The target is acyl carrier protein from a Bacillota bacterium: MAGTKGKADEVFAKVKEIIIREARVDEASVTPDATMNDLYADSATRMSIGDELDREFELGILDVDLAEDTTVQDIVDFIMEQLGESE

The starting design is a 71-residue minibinder: SRALRELLAYLERVRREYRDDPDMNRLYDEVQRHIASARGGSAAEIRKMGRLAVRKVRRIEERRARRARAQ

Modelled complex:
Amino acid sequence: MAGTKGKADEVFAKVKEIIIREARVDEASVTPDATMNDLYADSATRMSIGDELDREFELGILDVDLAEDTTVQDIVDFIMEQLGESE
Amino acid sequence: SRALRELLAYLERVRREYRDDPDMNRLYDEVQRHIASARGGSAAEIRKMGRLAVRKVRRIEERRARRARAQ
Repeated sequence: MAGTKGKADEVFAKVKEIIIREARVDEASVTPDATMNDLYADSATRMSIGDELDREFELGILDVDLAEDTTVQDIVDFIMEQLGESE
Repeated sequence: SRALRELLAYLERVRREYRDDPDMNRLYDEVQRHIASARGGSAAEIRKMGRLAVRKVRRIEERRARRARAQ
């Protein structure tokens, strides 16, 4: 399913862009297994990332609630699940 | 701190106005969890949380309005 893999890559790229902007970290730091804590995302930054994700992907879930141990891949997986349901 | 007191007062107003709204109740709980996590946080961090909370409330209100129009 080329569309699904292409979609996942697109989601990852957008998530990475949001994290780089909001947490002010280097692109190389944003790996699939990096946690919010690894990225130095304090509580306000985690709220900001979640808000931007909700806006970008129109998730309809107001609290993309990111914990300190949430990984970048966890975020991508969550978004993919939501987009599958929206379609 | 003053920033914290203002944020908590705002959240209580939201809870009162939207008592029966599950999305607003989840937002209230989310922001409260972040306040607890930011224990001892700077006034700047608390003010950022406040701005985010206001923005989230407005987005819920917009989504409610869209749903009402789409019926």

The site spans target residues D42 to L66. A helical stretch offers small S43 and A44, hydrophobic M47, acidic D51, E52 and D54, and basic R55, followed by a loop carrying I61, L62, D63 and D65. Every structure and outcome here is predicted rather than measured. Each mutant is built from and compared with the baseline, the best design so far.

Problem: Is the R59E mutant better, worse or tied?

Solution: Worse, by prediction. The mutation reverses a charge on binder helix 3, but neither it nor the starting design docks reliably, so contacts cannot explain the loss.

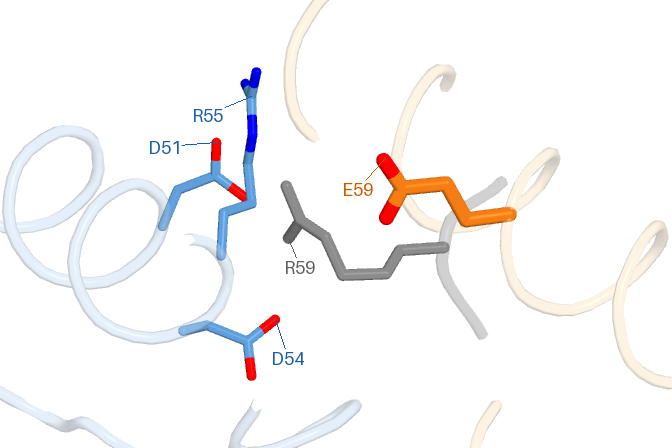
R59E near target D51, D54 and R55, with the old side chain gray, the new one orange and target residues blue. Each close-up shows one of several predicted models, with close polar atoms joined by dashes; only those that persist from model to model count as bonds in the text.

Problem: What's the likely effect of E30D/H34F?

Solution: Likely a loss in binding. Helix 2 gets a shorter acid and a more hydrophobic ring, but there is still no dependable interface to interpret.

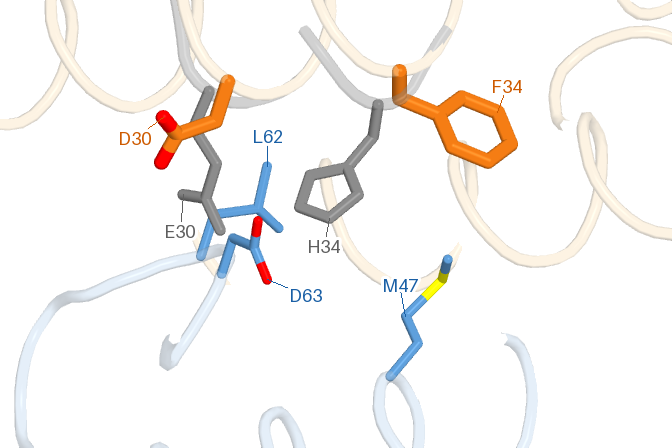
E30D/H34F near target M47, L62 and D63, with the old binder overlaid on the new pose.

Problem: Does L27Y loosen the binder's hold?

Solution: No, the predicted hold becomes firmer, and this is the new baseline. The binder now has a defined placement, with the helix 2 tyrosine grazing target M47, D51 and I61. A ring with a hydroxyl may suit this partly greasy, partly acidic patch.

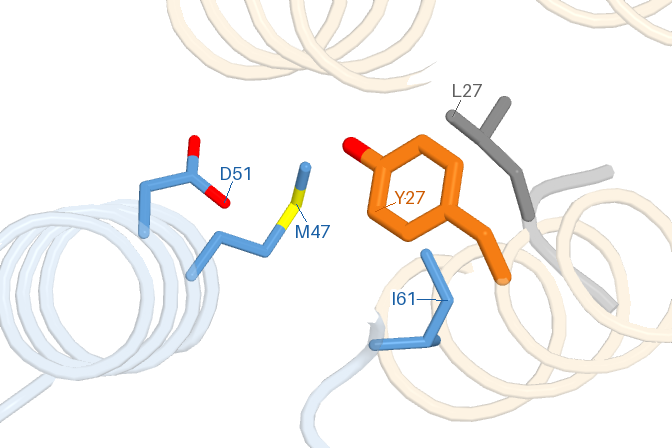
L27Y beside target M47, D51 and I61.

Problem: Is binding gained or reduced with Y27W/V31L/R33K/R59L?

Solution: Sharply reduced, in the model. In the baseline, binder V31 rests on target M47, binder R33 pairs with target D65, and binder R59 hydrogen-bonds to the target's D51 backbone. The mutant has no reliable placement, and no single mutation can be blamed.

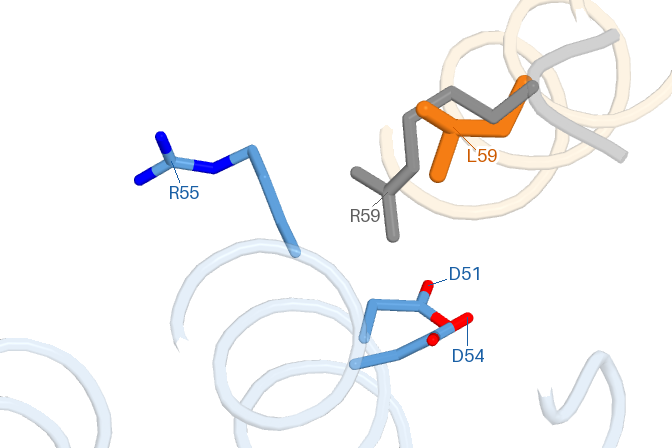
R59L near target D51, D54 and R55.

Problem: A38L/K56N: good idea or bad idea for binding?

Solution: Bad idea; predicted binding drops steeply. Binder A38 makes a backbone hydrogen bond to target S43, while binder K56 forms salt bridges with target D51 and D54. Docking becomes uncertain in the mutant, perhaps through added bulk, lost charge or both.

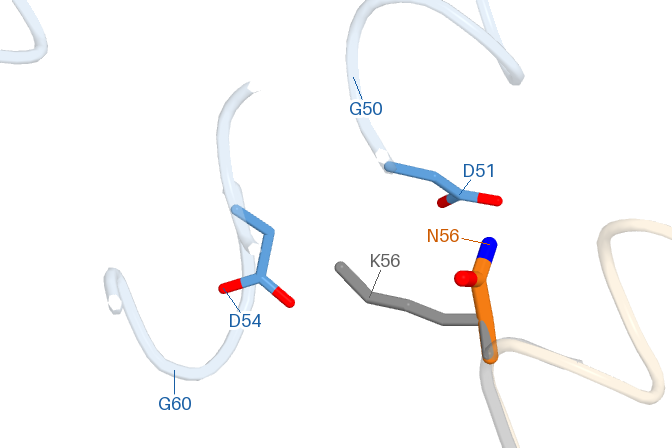
K56N overlaid on the baseline pose near target G50, D51 and D54.

Problem: Is the effect of A38H/L52I on affinity positive, negative or null?

Solution: Strongly negative, as computed. Binder L52, on helix 3, lies against target M47 and S48, whereas the mutant finds no clear pose. Isoleucine's branch near the backbone may fit poorly, or histidine may crowd target S43.

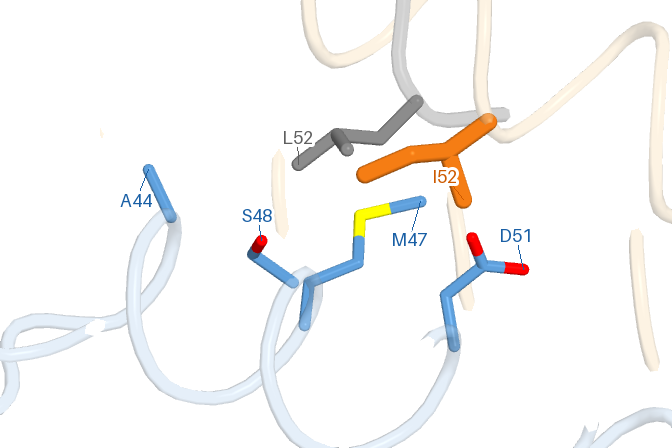
L52I beside target A44, M47, S48 and D51.

Problem: Does E30R come out better, worse or tied?

Solution: Far better in the prediction, and it becomes the baseline. The glutamate only brushes target L62. Arginine reaches from helix 2 to form salt bridges with target D51 and D54 and a hydrogen bond to the L62 backbone, so complementing this acidic patch probably explains the gain. Other contacts shift too: binder Y27 gains a hydrogen bond to target D51, while binder K56 loses its salt bridge there.

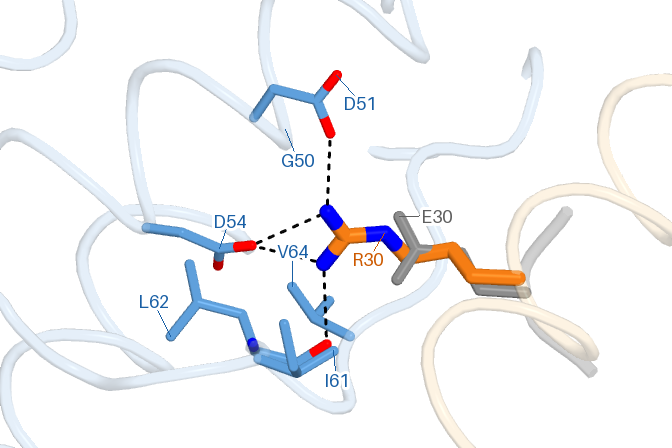
E30R among target G50, D51, D54 and L62.

Problem: What is A53W likely to do?

Solution: Likely cause a large loss in binding. The helix 3 alanine just reaches target M47, and tryptophan leaves no convincing pose. There is probably no room for its rings.

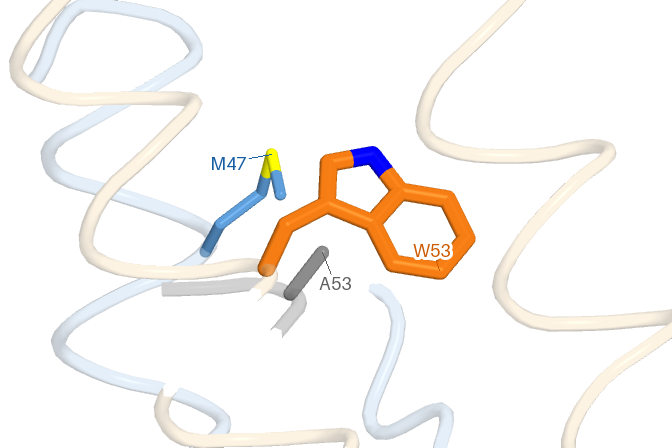
A53W beside target M47.

Problem: Does V31A weaken the grip on the target?

Solution: Yes, the modelled grip is much weaker. Valine packs against target M47, but alanine makes no lasting contact, and binder Y27 loses its hydrogen bond to target D51. Valine's extra carbons appear to supply important hydrophobic packing.

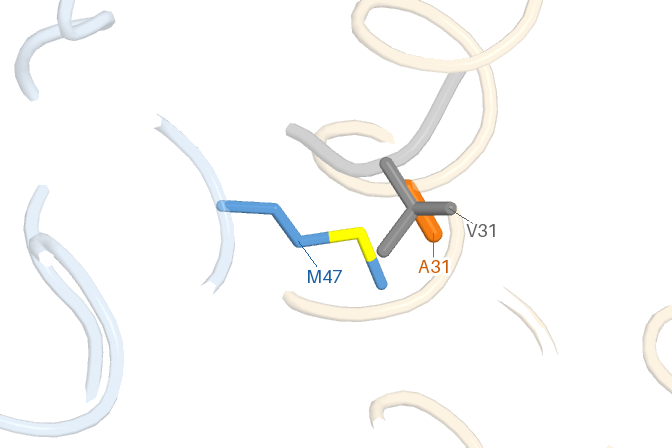
V31A beside target M47.

Problem: Does D23E/R59E gain or lose binding?

Solution: A gain is predicted, and both mutations join the baseline. Binder position 23 leans on target I61 either way. Replacing binder R59 gives up a salt bridge to target E52 but removes a positive charge near target R55. Elsewhere, binder S37 and M49 pick up contacts with target S43, while binder R33 and R55 lose salt bridges. Relieved repulsion may help, but R59E alone hurts the starting design, so the changed context or D23E could be responsible.

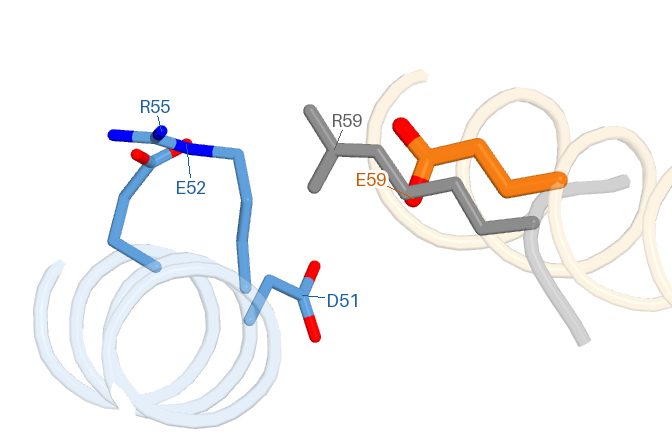
R59E near target D51, E52 and R55.

Problem: Is K56E a good or bad idea for binding?

Solution: Bad; expected affinity falls a long way. The helix 3 lysine lies across target D51 and D54, pairing with the latter. Glutamate presumably repels both, and the docking is no longer dependable.

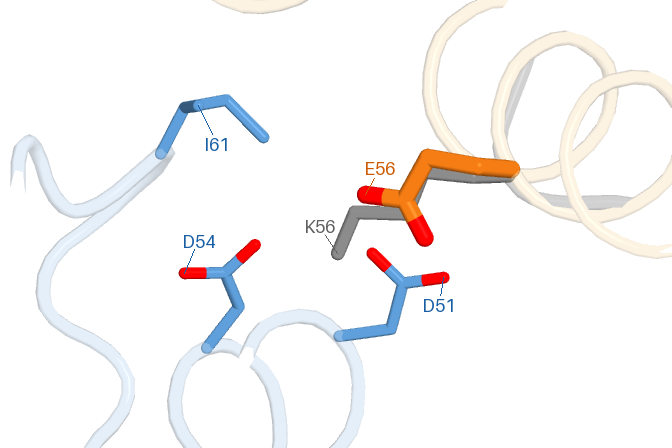
K56E overlaid on the baseline pose near target D51, D54 and I61.

Problem: Is E23D/Y27L/D29N/E45L positive, negative or null for affinity?

Solution: Very negative, by prediction. Binder E23 and Y27 touch target I61, and binder E45 hydrogen-bonds to the backbone of target S43 and A44, which a leucine side chain cannot do. Binder D29 has no steady partner. The mutant lacks a clear pose, possibly from losing those bonds or the tyrosine.

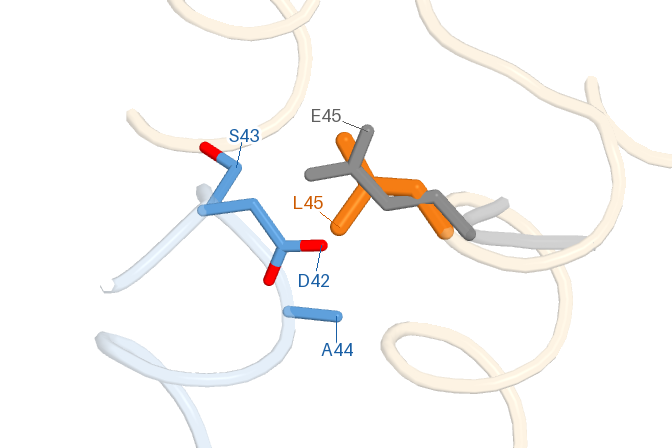
E45L overlaid on the baseline pose near target D42, S43 and A44.

Problem: Better, worse or a tie for D21S/K48E/V54E/R63A?

Solution: Better, as modelled, and all four carry forward. Binder position 48 keeps its contact with target A44, positions 21 and 54 make none, and position 63 loses a light touch on target I61. Binder E59 now forms a salt bridge with target R55, although the binder's own R55 also sits near that arginine. The contacts single out no one mutation.

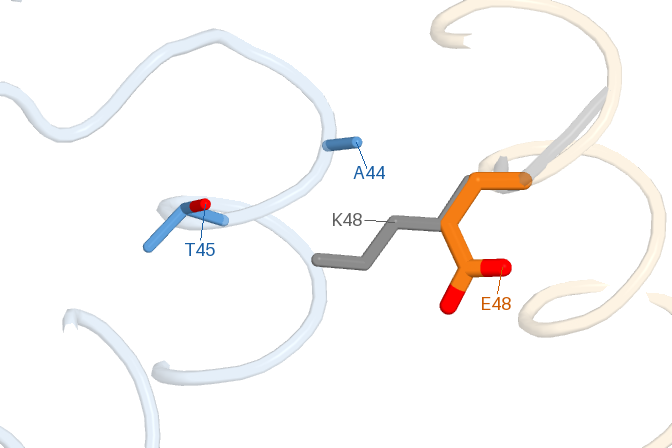
K48E beside target A44 and T45.

Problem: What's the likely result of K56W?

Solution: Likely a major loss in binding. Tryptophan cannot reproduce lysine's salt bridge to target D54, and the placement becomes unreliable. Together with K56E, this suggests the position needs its positive charge.

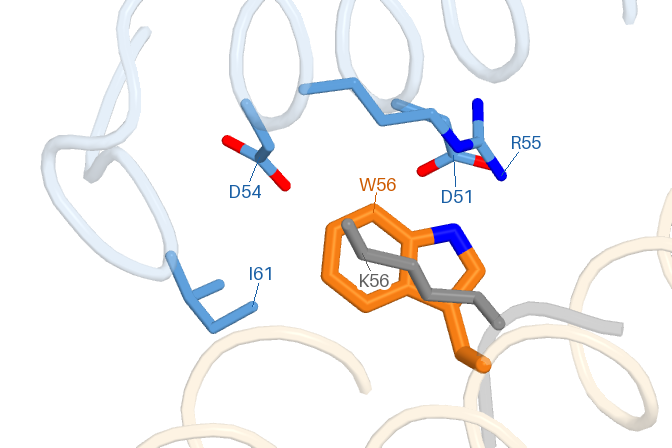
K56W overlaid on the baseline pose near target D51, D54 and R55.

Problem: Does G41A/E62R reduce the binder's hold?

Solution: No, the predicted hold is about the same, and the baseline stays. Neither binder position, 41 in a loop or 62 on helix 3, steadily contacts the target before or after.

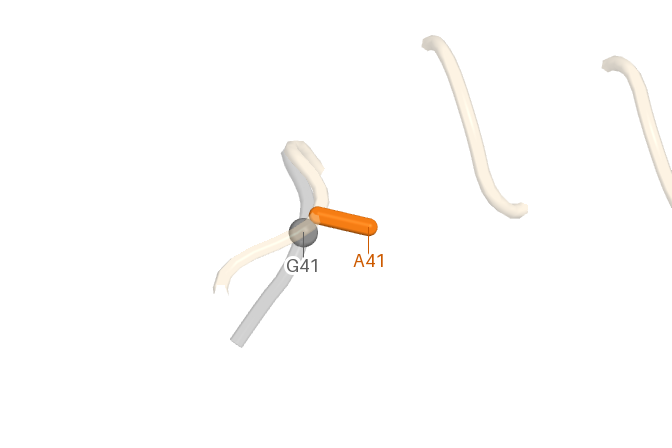
G41A, with no target residue close enough to draw.

Problem: Is binding gained or reduced with R30Y/V31T/L52F/K56V?

Solution: Greatly reduced, as computed. The mutant removes both positive partners of target D54 and alters two side chains resting on target M47. Any of these could account for its uncertain docking.

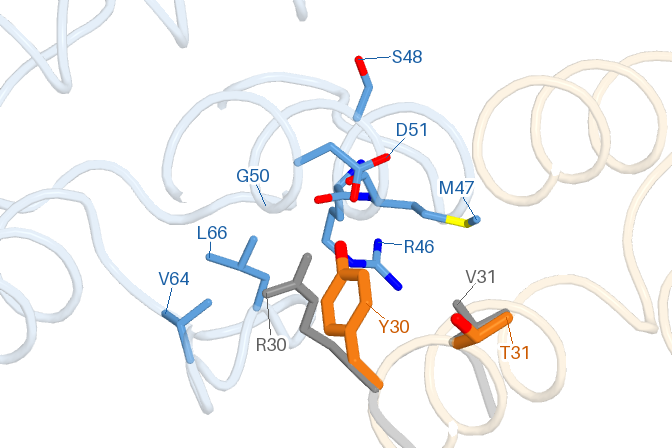
R30Y/V31T overlaid on the baseline pose near target R46, M47, G50 and D51.

Problem: E23D/Y27L/E48K/E59R: good idea or bad?

Solution: Bad; predicted binding plunges. These reversions change residues contacting target I61 and A44, and turn the acidic partner of target R55 into a like charge. No reliable pose remains. Losing binder Y27 is a plausible cause, though it is not isolated here.

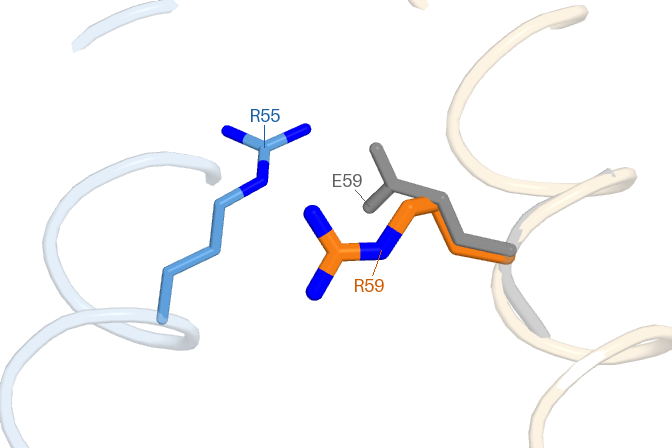
E59R overlaid on the baseline pose near target R55.

The best design carries D21S/D23E/L27Y/E30R/K48E/V54E/R59E/R63A. It has a confidently modelled interface and is predicted to bind far better than the start.

Its sequence is: SRALRELLAYLERVRREYRDSPEMNRYYDRVQRHIASARGGSAAEIREMGRLAERKVREIEEARARRARAQ

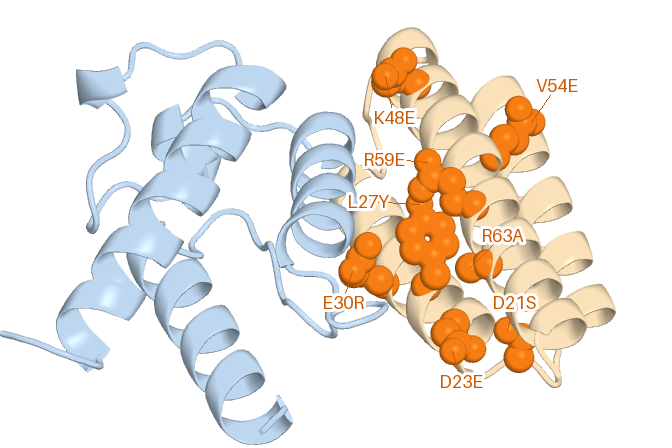
The final complex, with the target pale blue, the binder pale orange and side chains that differ from the start as orange spheres.

So what does this target want? The predictions favor positive charge aimed at target D51 and D54, supplied by binder R30 and K56. Placement seems to matter more than net charge, since the best design also has an acid, E59, facing target R55.

Around target M47, they favor medium-sized hydrophobic side chains: binder V31, M49 and L52, with small A53 alongside. Tyrosine is preferred over leucine at binder position 27, where it joins E23, R26 and I60 against target I61. At the other end of the site, binder E45 offers hydrogen bonds to the backbone of target S43 and A44.

The predictions argue against shrinking binder V31, putting a bulky ring at A53, or trading K56 for an acid or an aromatic. Enlarging binder A38 and replacing its E45 or L52 also look risky, though those mutations appear only in combination with others.